Minibinder substitutions against an Acetobacteraceae methylated-DNA--protein-cysteine methyltransferase

The target is a methylated-DNA--protein-cysteine methyltransferase from Acetobacteraceae, a member of a family of DNA repair proteins. The sequence used, which may be one domain of the protein, is: MPQLSLLTPLGEITVSEEDGAIVALDWGRGRDQTETTLLRRARDQLQDYFDGTRTAFDLPLAPHGTPFQRRVWEALRAIPHGETRSYAEVARAVGCRAARAIGQANGANPIPILIPCHRVVAADGSLGGYSGGEGEATKRFLLDHERTAPAVPTLFTAALPGAQPRNRAR

The starting design is a 70-residue minibinder with the sequence: MSEERRERLEFVKRTLRRTVERLGENGEISEEEAREYFARLMKLFKRQGADREFLEEARREFFEALEELQ

The two are predicted to dock like this:
């Protein structure tokens, strides 16, 4: 299974690919490093996200899980950058009455950051836990990062003819 | 800078040091890669409102980590 590690403000993370889609994001350095076209794309988008120049990902994701888990994770992908939803709001979006079941599926997310489980919080605004990285410190960083004003694109100094300016993605 | 912001930024700074030290011990990061990583984090610190004292401290810790790579 091809995988590629990258350095982030949260330390190293590793993305894994299967059958042309991202299937996992793990905390820490992976044992193998393979630069497929998809894994390079994922690395570049994640680097732009942490640099503050990207707010949305454009990557094929194929998380393994139960049908219910996959429905929850798909609903998470609809939560915009810089916004949050409560567990109850997510439950409503997927047709589930049990916010606790949402929390369990949220914590089982195999592709954190790309599937934004950190954007789900308790109704009172408390974090409600986080199973990845350094726990709630990681979740707090991701939420604060997304609420900070986007980095002004360094002037590409768009005066360079023929240069391809780096675009911010939403 | 608020206490909350300092705690968040200290978490990131601590993570940087630990990461560079671990990778350096394993020969898994070059000096060039470490400098690039630090440069990215300095931009992040500035964007997130780090004060001058924090930035100077972060720079010192980075140079210490770089010395250990050599």
């Amino acid at each position: 299974m091809p995988q590629l590690s990258l350095l982030t403000p949260l330390g190293e993370i590793t993305v894994s690919e299967e059958d042309g889609a991202i299937v996992a994001l793990d905390w820490g350095r992976g044992r193998d490093q393979t630069e497929t076209t998809l894994l390079r794309r994922a690395r570049d988008q994640l680097q732009d996200y942490f640099d503050g120049t990207r707010t949305a990902f454009d990557l094929p994701l194929a998380p393994h899980g139960t049908p219910f888990q996959r429905r929850v994770w798909e609903a998470l992908r609809a939560i915009p950058h810089g916004e949050t939803r409560s567990y109850a709001e997510v439950a409503r979006a997927v047709g589930c009455r049990a916010a606790r079941a949402i929390g369990q599926a949220n914590g089982a997310n195999p592709i954190p950051i790309l599937i934004p489980c950190h954007r789900v919080v308790a109704a009172d605004g408390s974090l409600g836990g986080y199973s990845g990285g350094e726990g709630e410190a990681t979740k707090r960083f991701l939420l604060d990062h997304e609420r900070t004003a986007p980095a002004v694109p360094t002037l590409f100094t768009a005066a360079l003819p023929g240069a391809q300016p780096r675009n911010r993605a939403r | 800078m608020s206490e909350e912001r300092r705690e968040r930024l200290e978490f990131v700074k601590r993570t940087l040091r630990r990461t560079v030290e671990r990778l350096g011990e394993n020969g898994e990061i070059s000096e060039e890669e470490a400098r690039e990583y630090f440069a990215r984090l300095m931009k992040l610190f500035k964007r997130q409102g780090a004060d001058r004292e924090f930035l100077e401290e972060a720079r010192r810790e980075f140079f210490e980590a770089l010395e250990e790579l050599q």

The site on the target takes in a strand and loop from L7 to E12, the loop residue R29, a stretch from Q47 to G52, and a largely helical region from E134 to A151. It mixes nonpolar side chains such as P9, L10 and F141 with charged ones such as D51, E134 and D144. The binder faces it with helix 1, helix 2 and the loop between them. All structures and binding outcomes here are computed predictions, not assay results.

Every substitution is made in the binder, and each mutant is built on and compared with the running best, initially the starting design.

T19V, in helix 1, reduces predicted binding. The threonine only grazes target L7, G11 and E12. Valine packs against target L7, as binder I29 now does too, but binder L23 loses its contact with target E12. The added nonpolar contact apparently does not make up for that loss or for the missing hydroxyl.

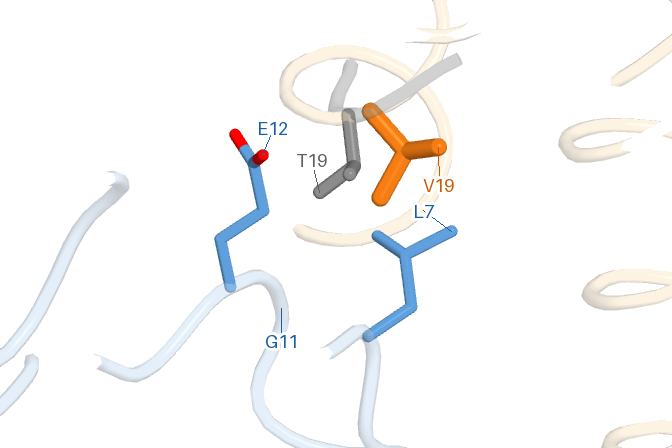
T19V is shown beside target L7, G11 and E12, with the old side chain in gray, the new one in orange and target residues in blue. Here and below, any dashes link polar atoms that lie close in one sampled model; the text goes by what most predictions agree on, which may be fewer bonds.

With L44N, in helix 2, the modelled interaction gets much weaker. Leucine rests on target P9 and F141, whereas asparagine gives these up and hydrogen bonds to the backbone of target F50. Binder V12 also comes away from P9 and F141. A polar amide seems a poor replacement in this hydrophobic cluster, even when it finds a partner.

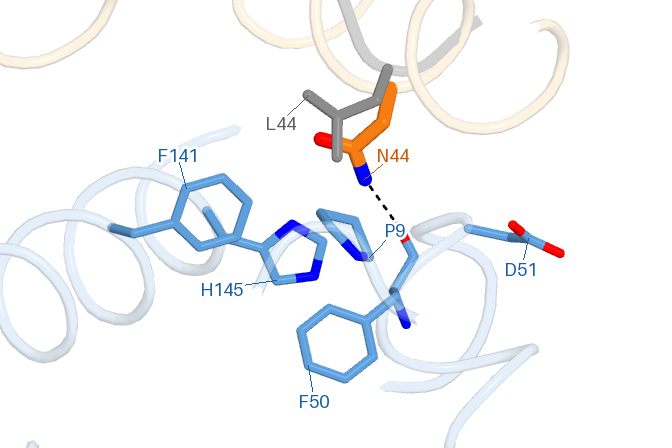
L44N is shown with target P9, F50, D51, F141 and H145.

T15V, in helix 1, is predicted to be very harmful. Both side chains pack against target L10, so the direct contact does not explain the result. Elsewhere, binder F11 gains target F141 and binder R14 pairs with target E134, but binder V12 loses target P9 and F141, and binder L23 loses target E12. The threonine hydroxyl may help seat the helix.

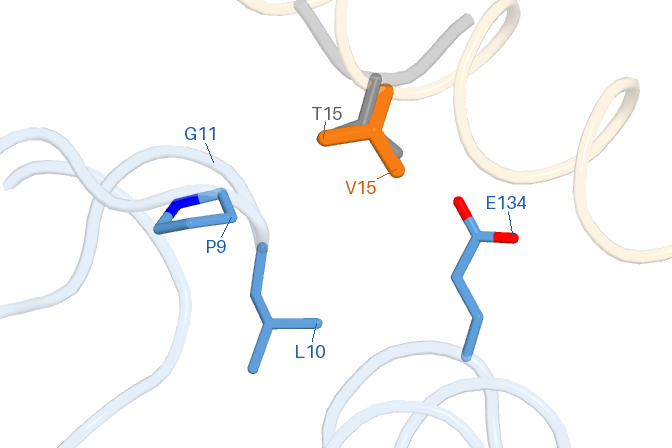
T15V is shown with target P9, L10, G11 and E134.

L41I, in helix 2, improves predicted binding. Leucine and isoleucine both lie against target P9, and no other contact changes, so the cause is uncertain. Branching closer to the backbone may fit the proline ring more snugly. This mutant becomes the running best, and I41 is carried forward.

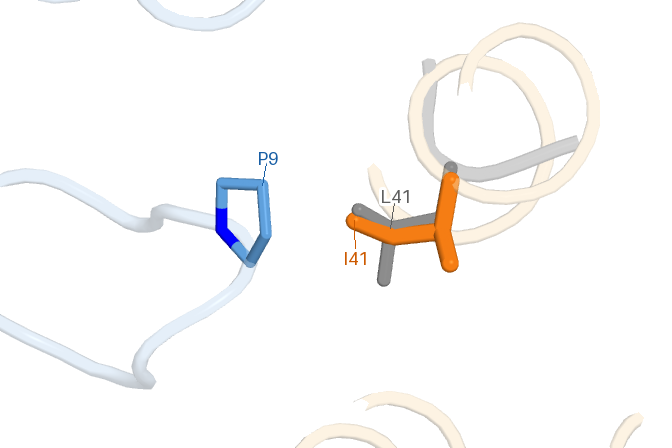
L41I is shown next to target P9.

R47T, also in helix 2, sharply reduces predicted binding. In the running best, the arginine hydrogen bonds to the backbone of target F50 and D51 and leans on target T148. Threonine keeps no stable contact with the target, probably because it is too short to span the gap.

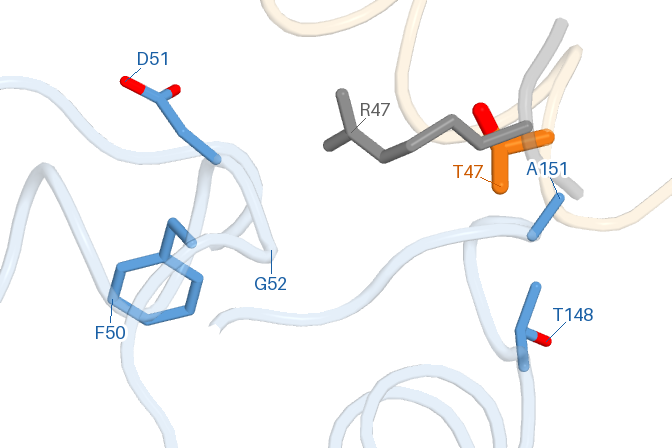
R47T is shown with target F50, D51, G52, T148 and A151.

The modelled interaction gets far weaker with I41F. The ring touches target T8 as well as P9, but binder Y37 loses its packing and backbone hydrogen bond to T8, and binder L44 leaves target F141. New contacts from binder T19 and Q48 do not compensate. Position 41 appears to have room for an aliphatic side chain, while a ring disturbs its neighbors.

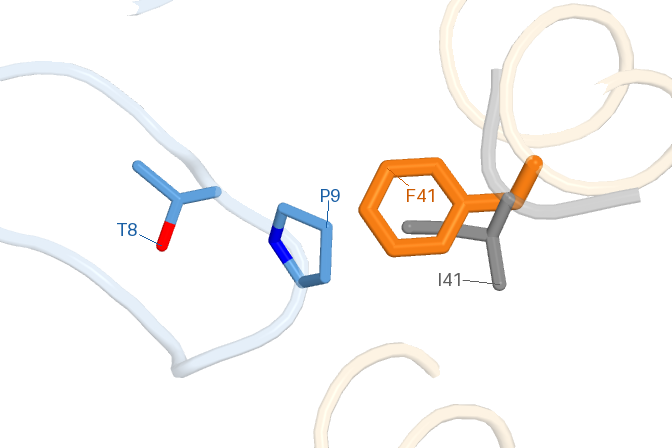
I41F is shown with target T8 and P9.

R8I, in helix 1, is predicted to be helpful. Arginine packs against target R140 and D144 and forms a salt bridge with D144. Isoleucine keeps the packing and adds target F141. Binder R5 takes over the salt bridge to D144, and binder Q48 settles against target T148. The likely benefit is extra hydrophobic contact while the aspartate still has a partner. The running best now carries both L41I and R8I.

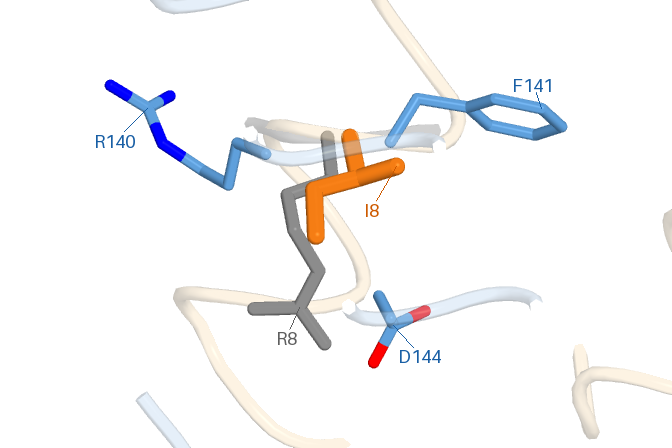
R8I is shown with target R140, F141 and D144.

Predicted binding is reduced by F11I, in helix 1. The phenylalanine ring spreads across target L10, E134, A137 and T138, while isoleucine only brushes E134 and A137. Binder R5 and I8 also stop packing against target D144. Hydrophobicity alone seems insufficient here, as the smaller side chain cannot cover the same surface.

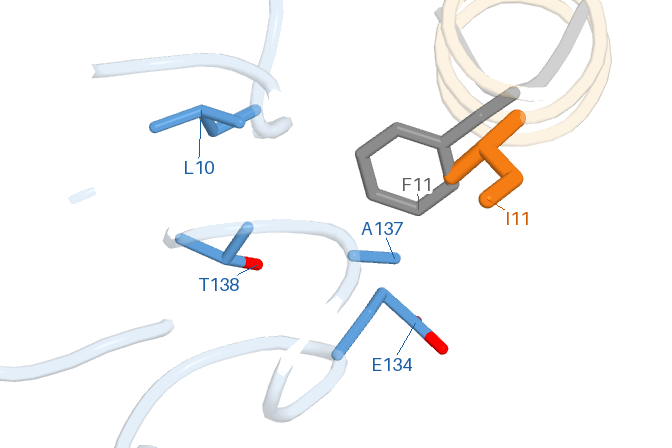
F11I is shown with target L10, E134, A137 and T138.

T19N weakens the modelled interaction. Like threonine, asparagine makes only glancing contact with target L7, G11 and E12, so the contacts offer no explanation. Since both a nonpolar and a polar replacement fare worse, threonine's particular combination of shape and hydroxyl may be what suits this spot.

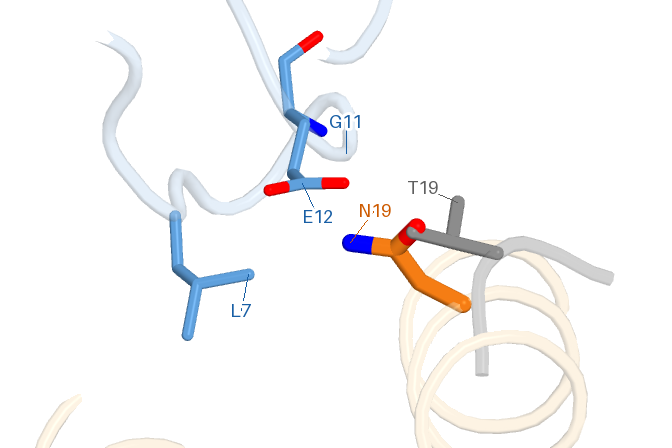
T19N is shown with target L7, G11 and E12.

R40D, in helix 2, is predicted to be harmful. Arginine lies along target Q47 and forms a salt bridge with target D51, and aspartate holds neither contact. The shorter reach and a negative charge near an acidic target residue could both contribute.

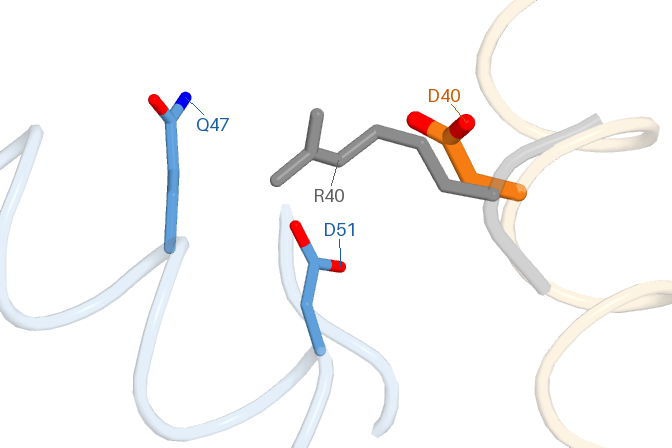
R40D is shown with target Q47 and D51.

R5K, near the start of helix 1, leaves predicted binding essentially unchanged. Arginine packs against target D144 and forms a salt bridge with it, but also sits near the like charge of target R147. Lysine keeps the salt bridge without the packing or that close approach. The running best retains R5.

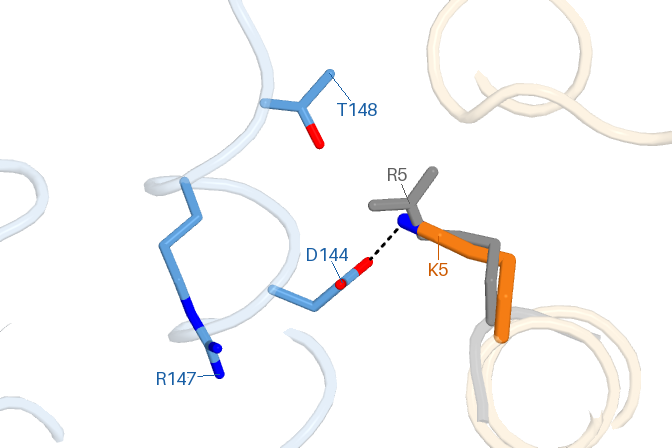
R5K is shown with target D144, R147 and T148.

R18Y, in helix 1, is predicted to be harmless. The salt bridge from arginine to target E134 disappears, and tyrosine finds no lasting contact in its place. That ion pair probably contributes little, as is common when charges are exposed to water. The substitution is not kept.

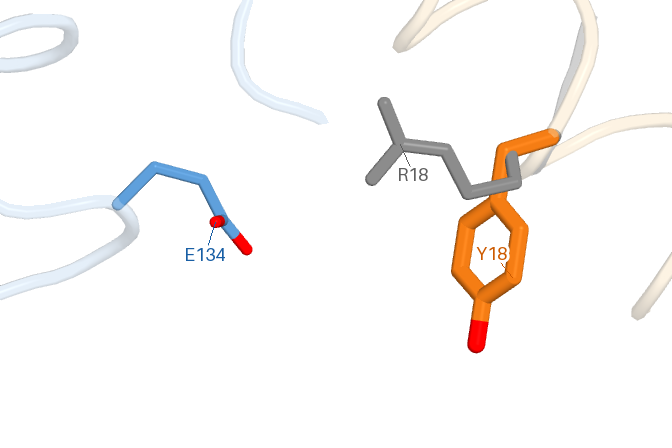
R18Y is shown near target E134.

With I8W, predicted binding is greatly reduced. Tryptophan still touches target F141 and D144 but loses isoleucine's contact with target R140. Binder R5 also parts from D144, salt bridge included, and binder F11 from target T138. The indole is probably too bulky for a space that accepts a flexible arginine and favors a compact isoleucine.

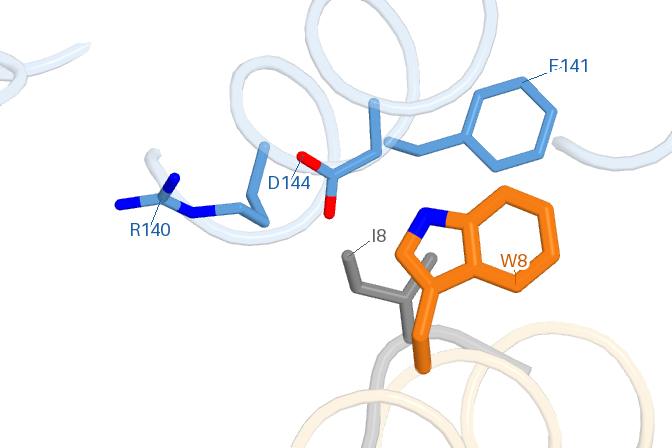
I8W is shown with target R140, F141 and D144.

E28W, in the loop between the helices, makes little difference to the modelled interaction. Glutamate both packs against and forms a salt bridge with target R29, while tryptophan keeps only the packing. Binder R47 also stops packing against target D51. Either the charge pair matters little or the ring lying against the arginine offsets its loss. E28 stays in the running best.

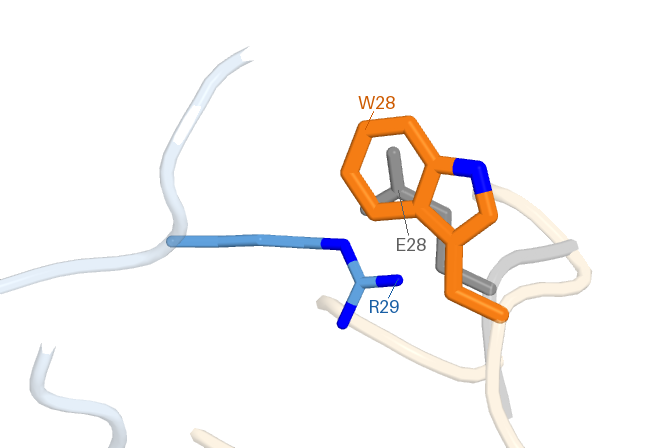
E28W is shown next to target R29.

V12R, in helix 1, is predicted to do considerable harm. Valine sits against target P9 and F141. Arginine keeps F141, hydrogen bonds to the P9 backbone and forms a salt bridge with target E134. However, binder F11 loses target L10 and T138, and binder Q48 loses target T148. A long, charged side chain in the hydrophobic cluster seems to cost more in packing than its polar contacts return.

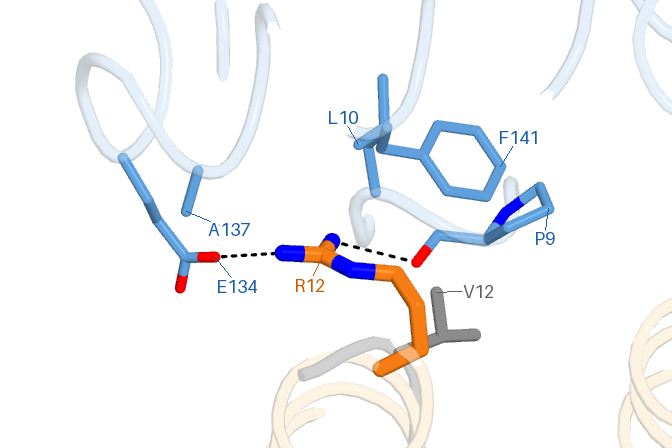
V12R is shown with target P9, L10, E134, A137 and F141.

Predicted binding is about the same with E4D, at the beginning of helix 1. Glutamate and aspartate each just skim target R140, so shortening the acid changes little at this edge of the interface. The running best keeps E4.

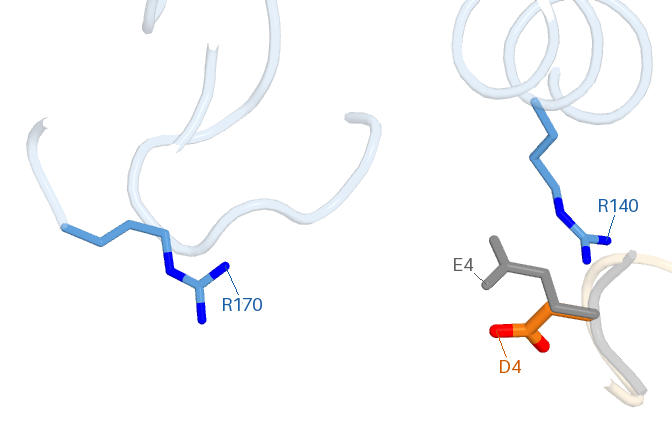
E4D is shown with target R140 and R170.

L23R, in helix 1, makes the modelled interaction much weaker. Leucine packs against target E12. Arginine forms a salt bridge with it but also presses against the positively charged target R29, and the binder shifts its pose. Some new contacts form, while at the other end of the helix binder R5 loses target D144 and binder I8 loses target R140. Charge repulsion and the altered seating probably outweigh the new ion pair.

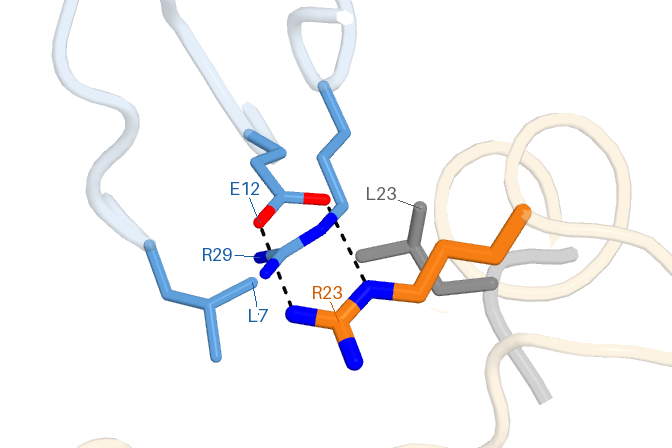
L23R is shown with target L7, E12 and R29, with the old binder laid onto the new pose.

R5Q has no appreciable effect on predicted binding. Glutamine scarcely reaches target D144, so the salt bridge goes, along with the close approach to target R147. Binder I8 also loses target R140, and binder R47 loses target A151. Together with R5K, this suggests that the charge at position 5 is dispensable, and that the predicted gain from R8I owes more to packing than to the transferred salt bridge. R5Q is not carried forward.

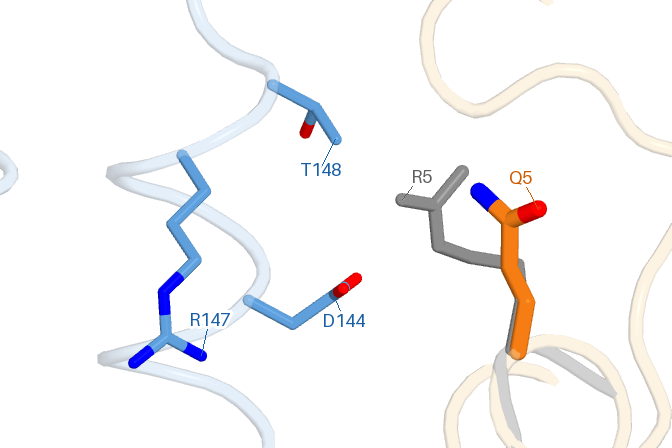
R5Q is shown with target D144, R147 and T148.

The best design overall combines R8I and L41I. Its predicted binding is much better than that of the starting design, and its interface is modelled with confidence. Its sequence is: MSEERREILEFVKRTLRRTVERLGENGEISEEEAREYFARIMKLFKRQGADREFLEEARREFFEALEELQ

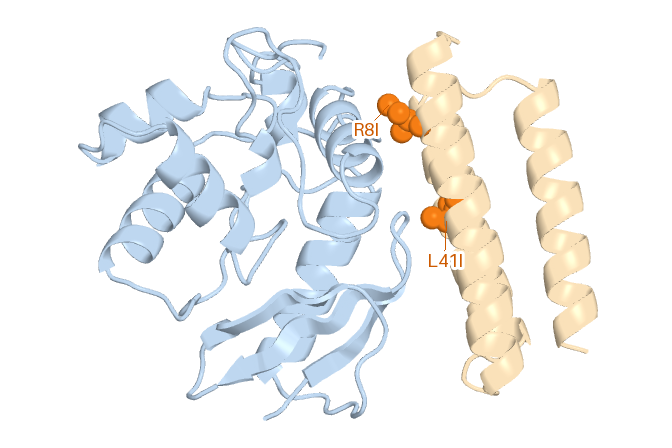
The final complex is shown with the target in pale blue, the binder in pale orange and the side chains that differ from the start as orange spheres.

Against this target, the predictions favor closely fitted nonpolar side chains over target P9, L10 and F141. In the binder, that means isoleucine at 8 and 41, valine at 12, leucine at 44 and a broad phenylalanine ring at 11. Threonine is preferred to the replacements tried at 15 and 19, and leucine to arginine at 23. Binder Y37, which is never substituted, packs on target L7 and T8 and hydrogen bonds to the T8 backbone.

The polar contacts that appear to matter most come from binder R40 and R47, long basic side chains that reach target D51 and the backbone around it. The salt bridges from binder positions 5, 18 and 28 look optional, and either acid serves at 4. The predictions disfavor bulky rings at 8 and 41, polar or charged side chains at 12 and 44, short ones at 40 and 47, and a positive charge at 23 beside target R29. A new hydrogen bond or salt bridge is not expected to help if it comes at the expense of the central packing.